Side-chain variants of an antibody Fv modelled against an Acinetobacter DUF1330 protein

This site on the DUF1330 domain-containing protein from Acinetobacter asks a binder to match several kinds of chemistry at once. Its helices carry charges of both signs among small polar side chains, an adjoining loop offers amides and backbone groups, and neighbouring strands add nonpolar residues. Any polar group that a binder covers loses water and needs a partner in exchange.

Target sequence: MSAYIILIRKELKNKDEMKTYTTLARQASQGFNAEPIVFYGQSIALENIESDGVAIIKFSSMQEAQDWYRSDAYQQAKKHRDLAGEYIVILTEGLS

Starting Fv: VH: QVQLVQSGAEVKKPGASVKVSCKAFGYTFTSSGIHWVRQAPGQGLEWVGWINPNDGGARYAQKFQGRVTMTRDTSISTAYMELSRLRSDDTAVYYCARPLFSENELGYSWGQGTMVTVSS VL: DIQMTQSPSSVSASVGDRVTIACQASQYIEYVLNWYQQRPGKAPQLLIYADDRLQSGVPSRFSGSGSGTDFTLTINSLQPEDFATYYCQQPPPHLWTFGGGTKLEIK

Folding the sequences together gives this model.
């Protein structure tokens, strides 16, 4: 079962911290079968949410996605994400 | 500290295969993916593919799909890139590279390169 | 796939000159653009990451600017050791896309 991490950026608060996060997070994913299928392209908030960017990362399983999220490398990156902006992050199972 | 040491230069004929090795030192080999990038003489850098050392899962640039295989041996911390059905335009220096993960080590660690010459 | 277009393909300059190199992405990329220097016979070395951040140990005469689709590498007061080829690069988690390179030659 593939799995998806959906990252919705509600508000960018600190561009400098976002640059640090983006750099570290991209490097952190290199130890995993992480596949970005949406990565901050044009997006439109149609209902009930404010957002200025969306990323969706496909993983080979729910377990791999959780291992990535809990990895030391990603958690170091996340310290900067927490300072950079406000996010909603969901892990969900895919159809196949 | 972190080092990637590649196998030596190879001379091959068209139609043959080549297997380049990349041995990792100074970090936990399974903690990061290994990229392969090539550069033909006088030309730019061209990404070949990537391997996850944990499970051997690999992704290849479309140009190389069907001719390249990336593998690893975790017991000796070594990644491999094998390119088959070689052509003269496969003559290039082949590099392995891995991302650095810590707050104090940003960027990539690169191997020294392996020259592969394909000539009749 | 994102295409990275560099210009010029080569430039001739003298020690002390200011040189600019342009890179254009075929679509918006956010905070991920890298610049590499490659000296003959050597592996590429990271100069700039995250569009405009200087890698540790890189001289301050190097700078990056731009965002989104249009990026520039600037070398102020060119030194003899700066004669090399320069590449822009977009590094998604697994797929790397390089520009075609800009060769900086001594006049």
């Amino acid at each position: 079962m593939s799995a998806y991490i959906i990252l919705i950026r509600k508000e960018l608060k600190n561009k400098d911290e976002m640059k640090t996060y983006t750099t570290l997070a991209r490097q952190a994913s290199q130890g995993f079968n992480a596949e970005p299928i949406v990565f901050y392209g044009q997006s439109i908030a149609l209902e009930n949410i404010e957002s200025d960017g969306v990323a969706i990362i496909k993983f080979s399983s729910m377990q791999e996605a959780q291992d990535w999220y809990r990895s030391d490398a990603y958690q170091q990156a996340k310290k900067h994400r927490d300072l950079a902006g406000e996010y909603i992050v969901i892990l969900t199972e895919g159809l196949s | 500290q972190v080092q990637l040491v590649q196998s030596g230069a190879e001379v091959k004929k068209p139609g043959a295969s080549v297997k380049v090795s990349c041995k990792a030192f100074g970090y936990t080999f399974t903690s990061s993916g290994i990229h392969w990038v090539r550069q033909a003489p006088g030309q730019g850098l061209e990404w070949v593919g990537w391997i996850n050392p944990n499970d051997g899962g690999a992704r290849y640039a479309q140009k190389f799909q069907g001719r390249v295989t990336m593998t690893r041996d975790t017991s000796i911390s070594t990644a491999y890139m094998e390119l088959s059905r070689l052509r003269s335009d496969d003559t290039a220096v082949y590099y392995c590279a891995r991302p650095l993960f810590s707050e104090n080590e940003l960027g990539y660690s690169w191997g020294q390169g392996t020259m592969v010459t394909v000539s009749s | 796939d994102i295409q990275m277009t560099q210009s010029p393909s080569s430039v001739s300059a003298s020690v002390g000159d200011r040189v600019t190199i342009a890179c254009q992405a075929s679509q918006y990329i956010e905070y991920v653009l890298n610049w590499y220097q490659q000296r003959p016979g050597k592996a590429p070395q990271l100069l700039i990451y995250a569009d405009d951040r200087l890698q540790s140990g890189v001289p301050s005469r190097f700078s990056g600017s731009g965002s989104g689709t249009d990026f520039t590498l600037t070398i102020n007061s060119l030194q003899p050791e700066d004669f090399a080829t320069y590449y822009c690069q977009q590094p998604p988690p697994h797929l790397w896309t390089f520009g075609g390179g800009t060769k900086l030659e001594i006049k």

All structures and outcomes here are computed predictions, not measurements, and real binding may differ. Numbering is sequential along each chain and follows no antibody scheme. Antibody residues are marked heavy or light, and all others belong to the target. Each mutant is made from, and compared with, the parent sequence, meaning the best design up to that point.

(1) Light Tyr49Gln replaces a framework ring that rests against target Thr23. The mutant is a poorer predicted binder. The glutamine still meets Thr23 and adds a hydrogen bond to it, but heavy Trp50 and heavy Leu106 lose contacts elsewhere. The new bond probably does not repay the loss of a broad aromatic surface against the helix.

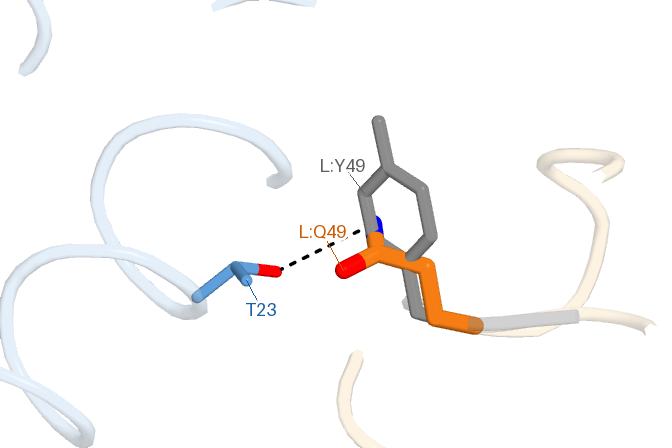
Light Tyr49Gln beside target Thr23, with the old side chain in gray, the new one in orange and the target in blue. Each close-up shows one of several predicted models, with close polar atoms joined by dashes; only those that persist from model to model count as bonds in the text.

(2) Heavy Asp55Tyr, in CDR-H2, removes a carboxylate that hydrogen-bonds to target Asn33 and lies near the like-charged Glu64. Predicted binding is about the same, and the swap is not kept. The tyrosine lies against Phe32 and Glu64 and hydrogen-bonds to Asp67. These contacts and the relief of repulsion may roughly offset the lost bond to Asn33.

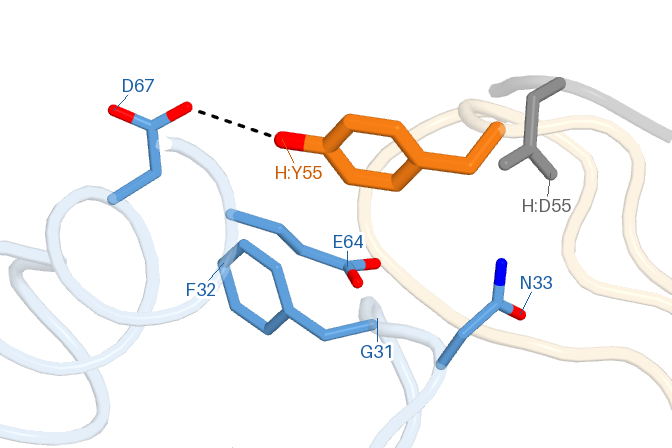
Heavy Asp55Tyr with target Phe32, Asn33, Glu64 and Asp67.

(3) Heavy Glu103Ser shortens a CDR-H3 residue that only grazes target Gln76. The result is a comparable predicted binder, so the parent sequence stands. The serine makes marginal contact with Leu24, and neither side chain seems engaged enough to matter.

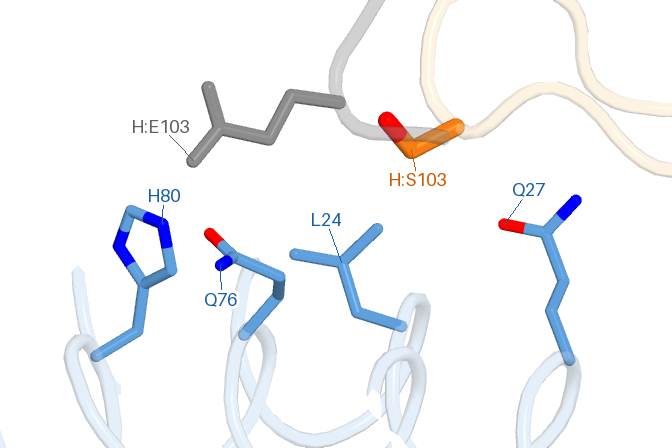
Heavy Glu103Ser with target Leu24, Gln27, Gln76 and His80.

(4) Light Glu30Val, in CDR-L1, removes a salt bridge to target Arg9. Predicted binding is essentially unchanged, and the glutamate stays. The valine merely brushes Thr22, Phe39 and Tyr40, while heavy Tyr108 gains hydrogen bonds to Gln27 and Gln30. Those distant gains may mask the cost of losing the charge pair.

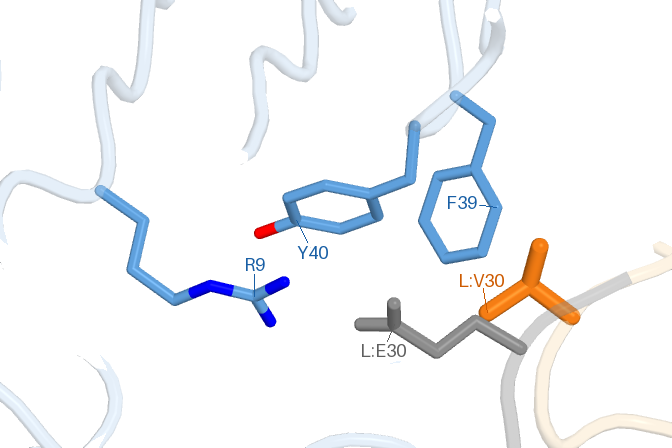
Light Glu30Val with target Arg9, Phe39 and Tyr40.

(5) Light Glu30Thr is combined with light Ala50Lys in CDR-L2. In the parent sequence, the glutamate pairs with target Arg9 and the alanine sits against Lys19. This mutant is a far poorer predicted binder. It cannot be placed reliably on the target, so its contacts are unknown. A long cation beside Lys19 could cause both crowding and repulsion, but neither swap is tested alone.

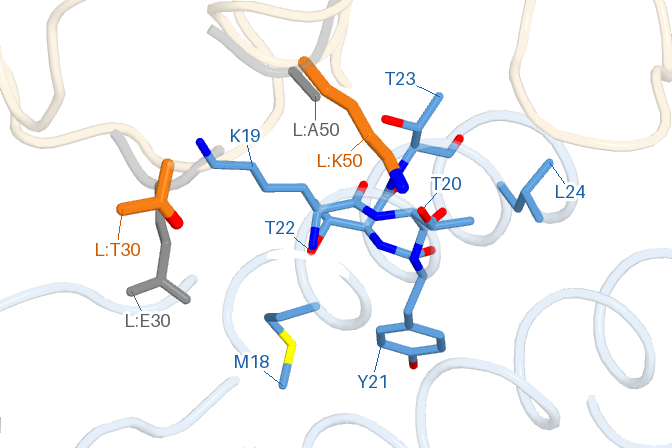
Light Glu30Thr and light Ala50Lys laid onto the pose of the parent sequence, with target Met18 through Leu24.

(6) Light Tyr49Arg puts a flexible, charged side chain in place of the ring on target Thr23. Predicted binding is poorer. The arginine hardly reaches Thr23, and the salt bridge from light Arg53 to Asp16 is among the contacts lost. Taken with the glutamine mutant, this suggests that a flexible polar chain cannot stand in for the tyrosine's flat face.

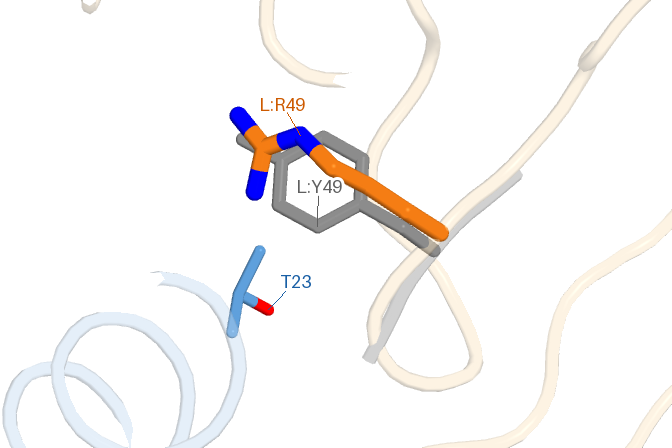
Light Tyr49Arg beside target Thr23.

(7) Light Pro93Ile alters a CDR-L3 residue that touches target Ser29 and Pro36 and hydrogen-bonds through its backbone to Gln30. The mutant is a better predicted binder and becomes the parent sequence. The isoleucine keeps Pro36 and trades the other contacts for Ala34 and Ile57. Its branched hydrocarbon probably covers this nonpolar patch more fully, enough to outweigh contacts lost by heavy Trp50 and heavy Leu106.

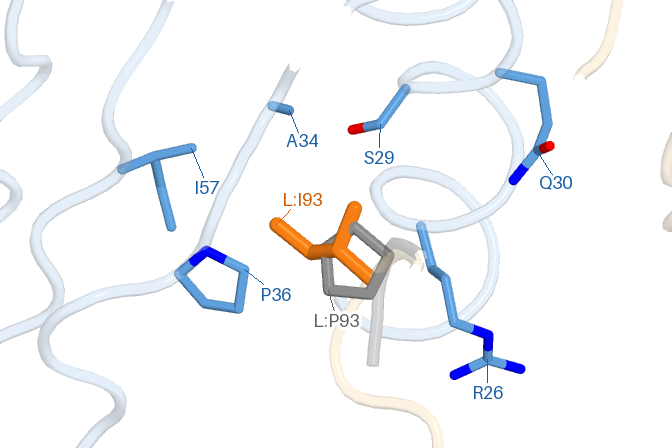
Light Pro93Ile with target Ser29, Gln30, Ala34, Pro36 and Ile57.

(8) Light Tyr31Leu exchanges a CDR-L1 ring lying against target Met18 and Lys19 for a smaller aliphatic group. A poorer predicted binder results. The leucine touches the same residues, so the contacts do not explain the difference. A ring may simply fit these long side chains more closely.

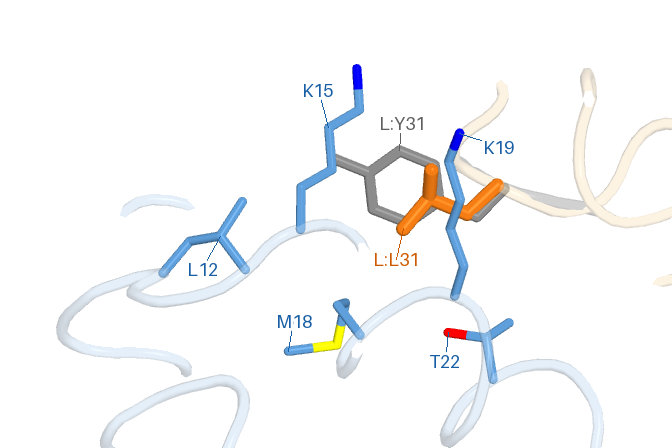
Light Tyr31Leu with target Leu12, Lys15, Met18, Lys19 and Thr22.

(9) Light Pro91Asp introduces an acid in CDR-L3, where the proline leans on target Arg26. This is a better predicted binder, and the swap is carried forward. The aspartate retains that contact and adds a salt bridge and a backbone hydrogen bond to Arg26. Pairing the arginine's charge is the likely benefit, and it comes despite a lost hydrogen bond between heavy Leu100 and Gln27.

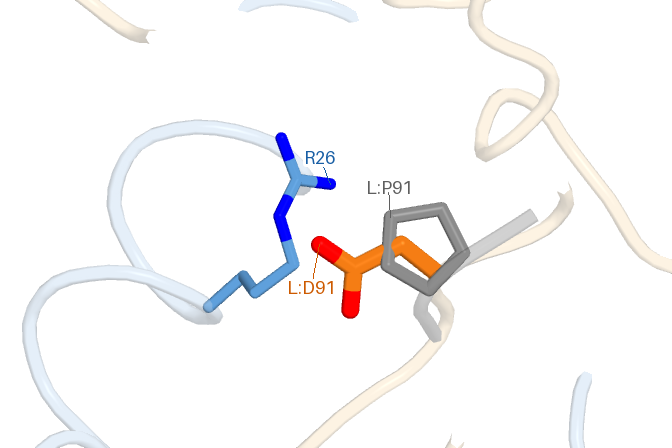
Light Pro91Asp beside target Arg26.

(10) Light Tyr49Lys and light Arg53Ala are made together. The tyrosine covers target Thr23, while the CDR-L2 arginine forms a salt bridge with Asp16, hydrogen-bonds to its backbone and to Thr20, and touches Lys19. The double mutant is a poorer predicted binder. Neither new residue holds a steady contact with the target. The loss of grip along the helix probably accounts for the outcome, though each swap's share is unknown.

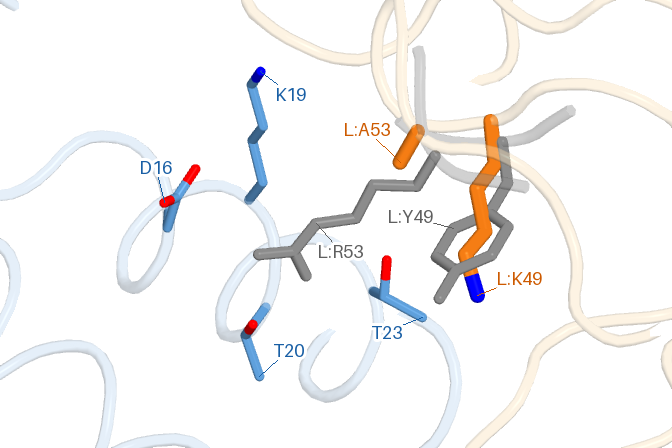
Light Tyr49Lys and light Arg53Ala with target Asp16, Lys19, Thr20 and Thr23.

(11) Heavy Gly33His, in CDR-H1, accompanies heavy Asp55Asn. In the parent sequence, the glycine scarcely meets target Gln30, and the aspartate bonds to Asn33 close to Glu64. The pair gives a better predicted binder, and both swaps are kept. The histidine lies against Gln30 and Gly31, bonds through its backbone to Gln30, and hydrogen-bonds to the backbone of Gly31 and Phe32. The asparagine preserves the Asn33 bond without placing a negative charge near Glu64. Either change could help, and this mutant alone cannot separate them.

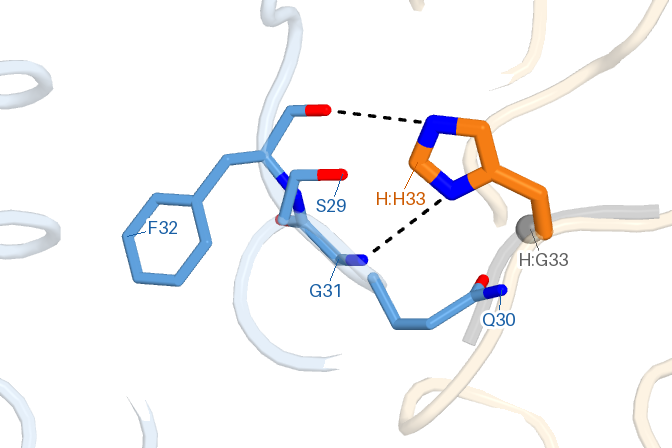
Heavy Gly33His with target Ser29, Gln30, Gly31 and Phe32.

(12) Heavy His33Ser shrinks the residue that now spans target Gln30, Gly31 and Phe32. The mutant is a poorer predicted binder. The serine hydrogen-bonds to Gln30 but reaches neither Gly31 nor Phe32, and light His94 loses its hold on Arg26. A hydroxyl on so short a side chain apparently cannot replace the imidazole along this loop.

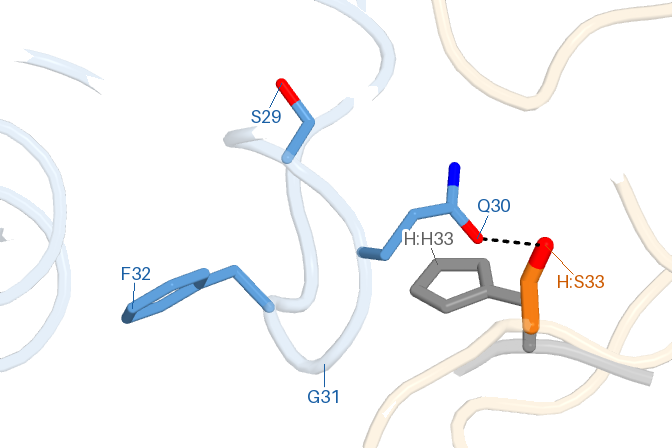
Heavy His33Ser with target Ser29 through Phe32.

(13) Heavy Ser32Leu enlarges a CDR-H1 residue in contact with target Gln30. The mutant is about level with the parent sequence in predicted binding and is not adopted. The leucine also touches only Gln30, so its extra bulk seems to find no new partner.

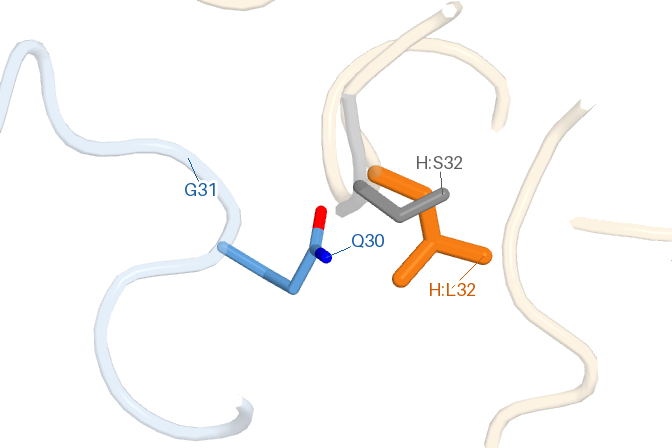
Heavy Ser32Leu with target Gln30 and Gly31.

(14) Light Asp52Phe replaces the CDR-L2 acid that forms a salt bridge with target Lys19. The swap yields a poorer predicted binder. The phenylalanine only skims Lys19, although light Tyr31 gains a contact with Thr22. The ring probably offers too little packing to make up for the charge pair.

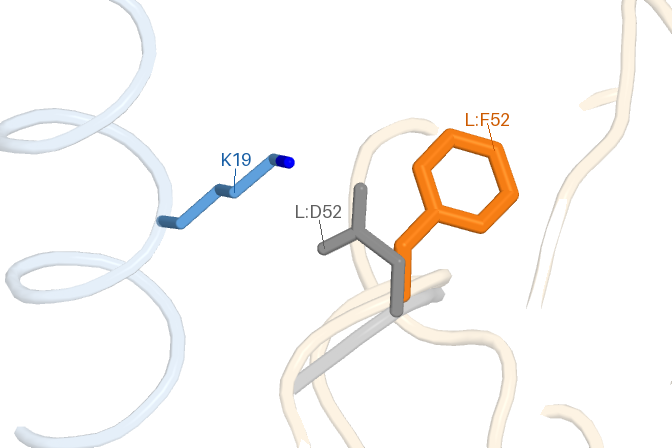
Light Asp52Phe beside target Lys19.

(15) Heavy Pro99Met changes a CDR-H3 residue that rests on target Gln30. Predicted binding is little altered, and the proline remains. The methionine meets Arg26 and Gln27 instead, while heavy Phe101 gains Leu24 and heavy Leu106 loses Thr23. This looks like an even exchange of contacts.

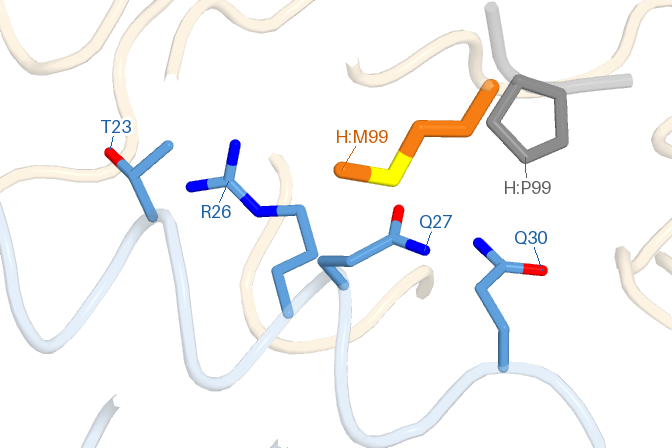
Heavy Pro99Met with target Thr23, Arg26, Gln27 and Gln30.

(16) Heavy His33Gly removes the ring from target Gln30, Gly31 and Phe32 while leaving heavy Asn55 in place. The result is a poorer predicted binder. The glycine keeps only backbone hydrogen bonding to Gln30, and light His94 again parts from Arg26. This isolates a contribution from the histidine in mutant 11, probably through its reach along the loop. Whether the asparagine also helps remains open.

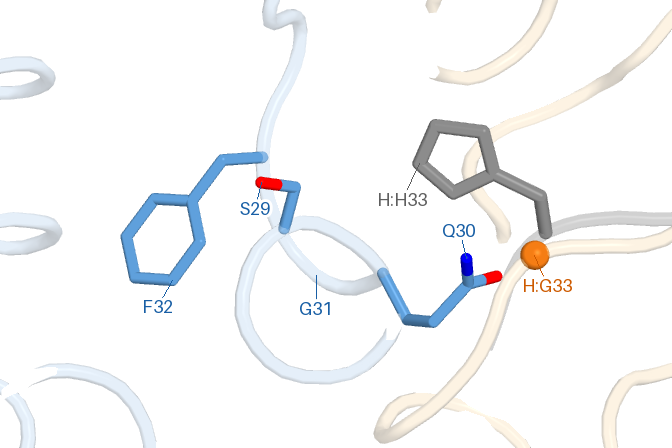
Heavy His33Gly with target Ser29 through Phe32.

(17) Light Glu30Val is made in the current parent sequence, where the glutamate both pairs with target Arg9 and lies against Tyr40. Here the mutant is a poorer predicted binder. The valine makes only glancing contact with Phe39. The same swap is neutral in mutant 4, perhaps because the glutamate there has no Tyr40 contact to lose and heavy Tyr108 gains bonds that do not appear here. A swap's effect can thus depend on the rest of the interface.

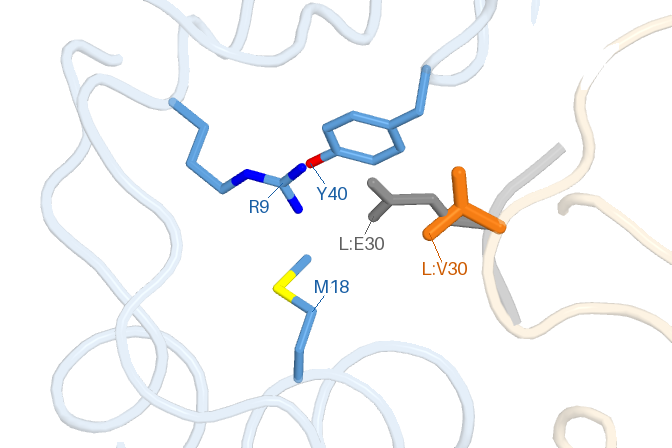
Light Glu30Val with target Arg9, Met18 and Tyr40.

(18) Light Tyr31Ile is paired with light Ile93Trp. The tyrosine covers target Met18 and Lys19, and the outgoing isoleucine sits among Pro36, Phe39 and Ile57. Together the swaps give a poorer predicted binder. Both positions nevertheless keep their partners: light Ile31 adds Thr22, and light Trp93 adds Ala25, Arg26, Ser29, Ala34 and Trp68. Light Asp91, however, loses its packing against Arg26. The indole may crowd its neighbours, or losing the tyrosine may be costly, as in mutant 8, and these possibilities are not separated.

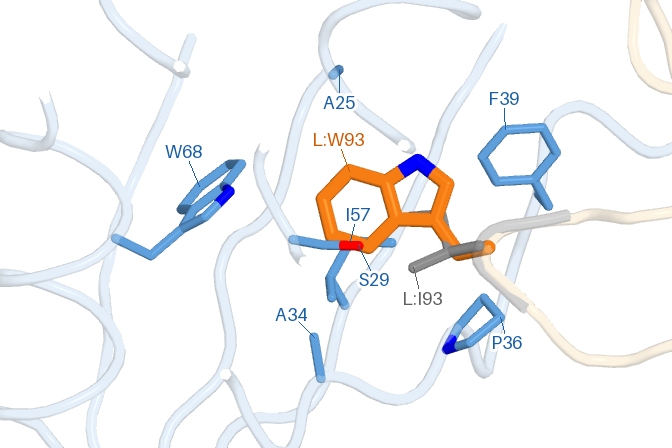
Light Ile93Trp with target Ala25, Ser29, Ala34, Pro36, Phe39, Ile57 and Trp68.

The best design in the series is mutant 11, which carries light Pro91Asp, light Pro93Ile, heavy Gly33His and heavy Asp55Asn. It is a far better predicted binder than the starting Fv, and its interface is modelled with confidence.

Final Fv: VH: QVQLVQSGAEVKKPGASVKVSCKAFGYTFTSSHIHWVRQAPGQGLEWVGWINPNNGGARYAQKFQGRVTMTRDTSISTAYMELSRLRSDDTAVYYCARPLFSENELGYSWGQGTMVTVSS VL: DIQMTQSPSSVSASVGDRVTIACQASQYIEYVLNWYQQRPGKAPQLLIYADDRLQSGVPSRFSGSGSGTDFTLTINSLQPEDFATYYCQQDPIHLWTFGGGTKLEIK

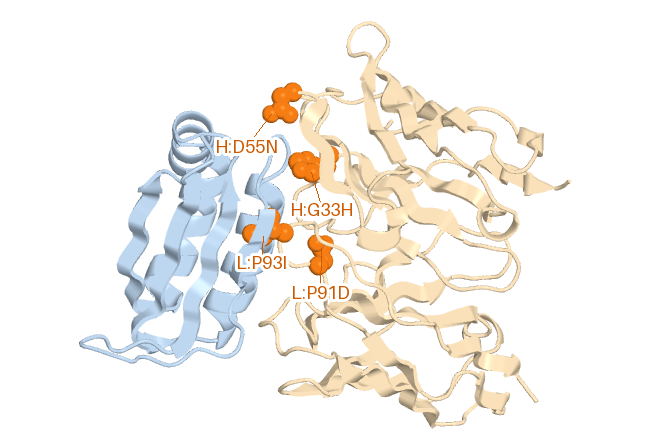
The whole final complex, with the target in pale blue, the Fv in pale orange and the side chains that differ from the start as orange spheres.

The predictions favor a binder that meets each part of this site with its own chemistry. They favor an acid at light 91 facing target Arg26, and a branched hydrophobic residue at light 93 over Pro36, Phe39 and Ile57. At heavy 33 they prefer histidine, which both packs and hydrogen-bonds along the loop from Gln30 to Phe32, to serine or glycine. Along the helix they favor tyrosines at light 31 and light 49 and an acid at light 52 opposite Lys19. Light Glu30 is worth keeping opposite Arg9 in the final interface, and probably so is light Arg53 opposite Asp16, though it is changed only in a double mutant.

Heavy positions 32, 55, 99 and 103 tolerate the swaps tried. The changes to avoid, by these predictions, are replacing the two light tyrosines with non-aromatic residues, trading paired acids for hydrophobic groups and, less certainly, placing a lysine at light 50 beside target Lys19. A larger side chain that touches more of the target does not by itself ensure a better predicted binder.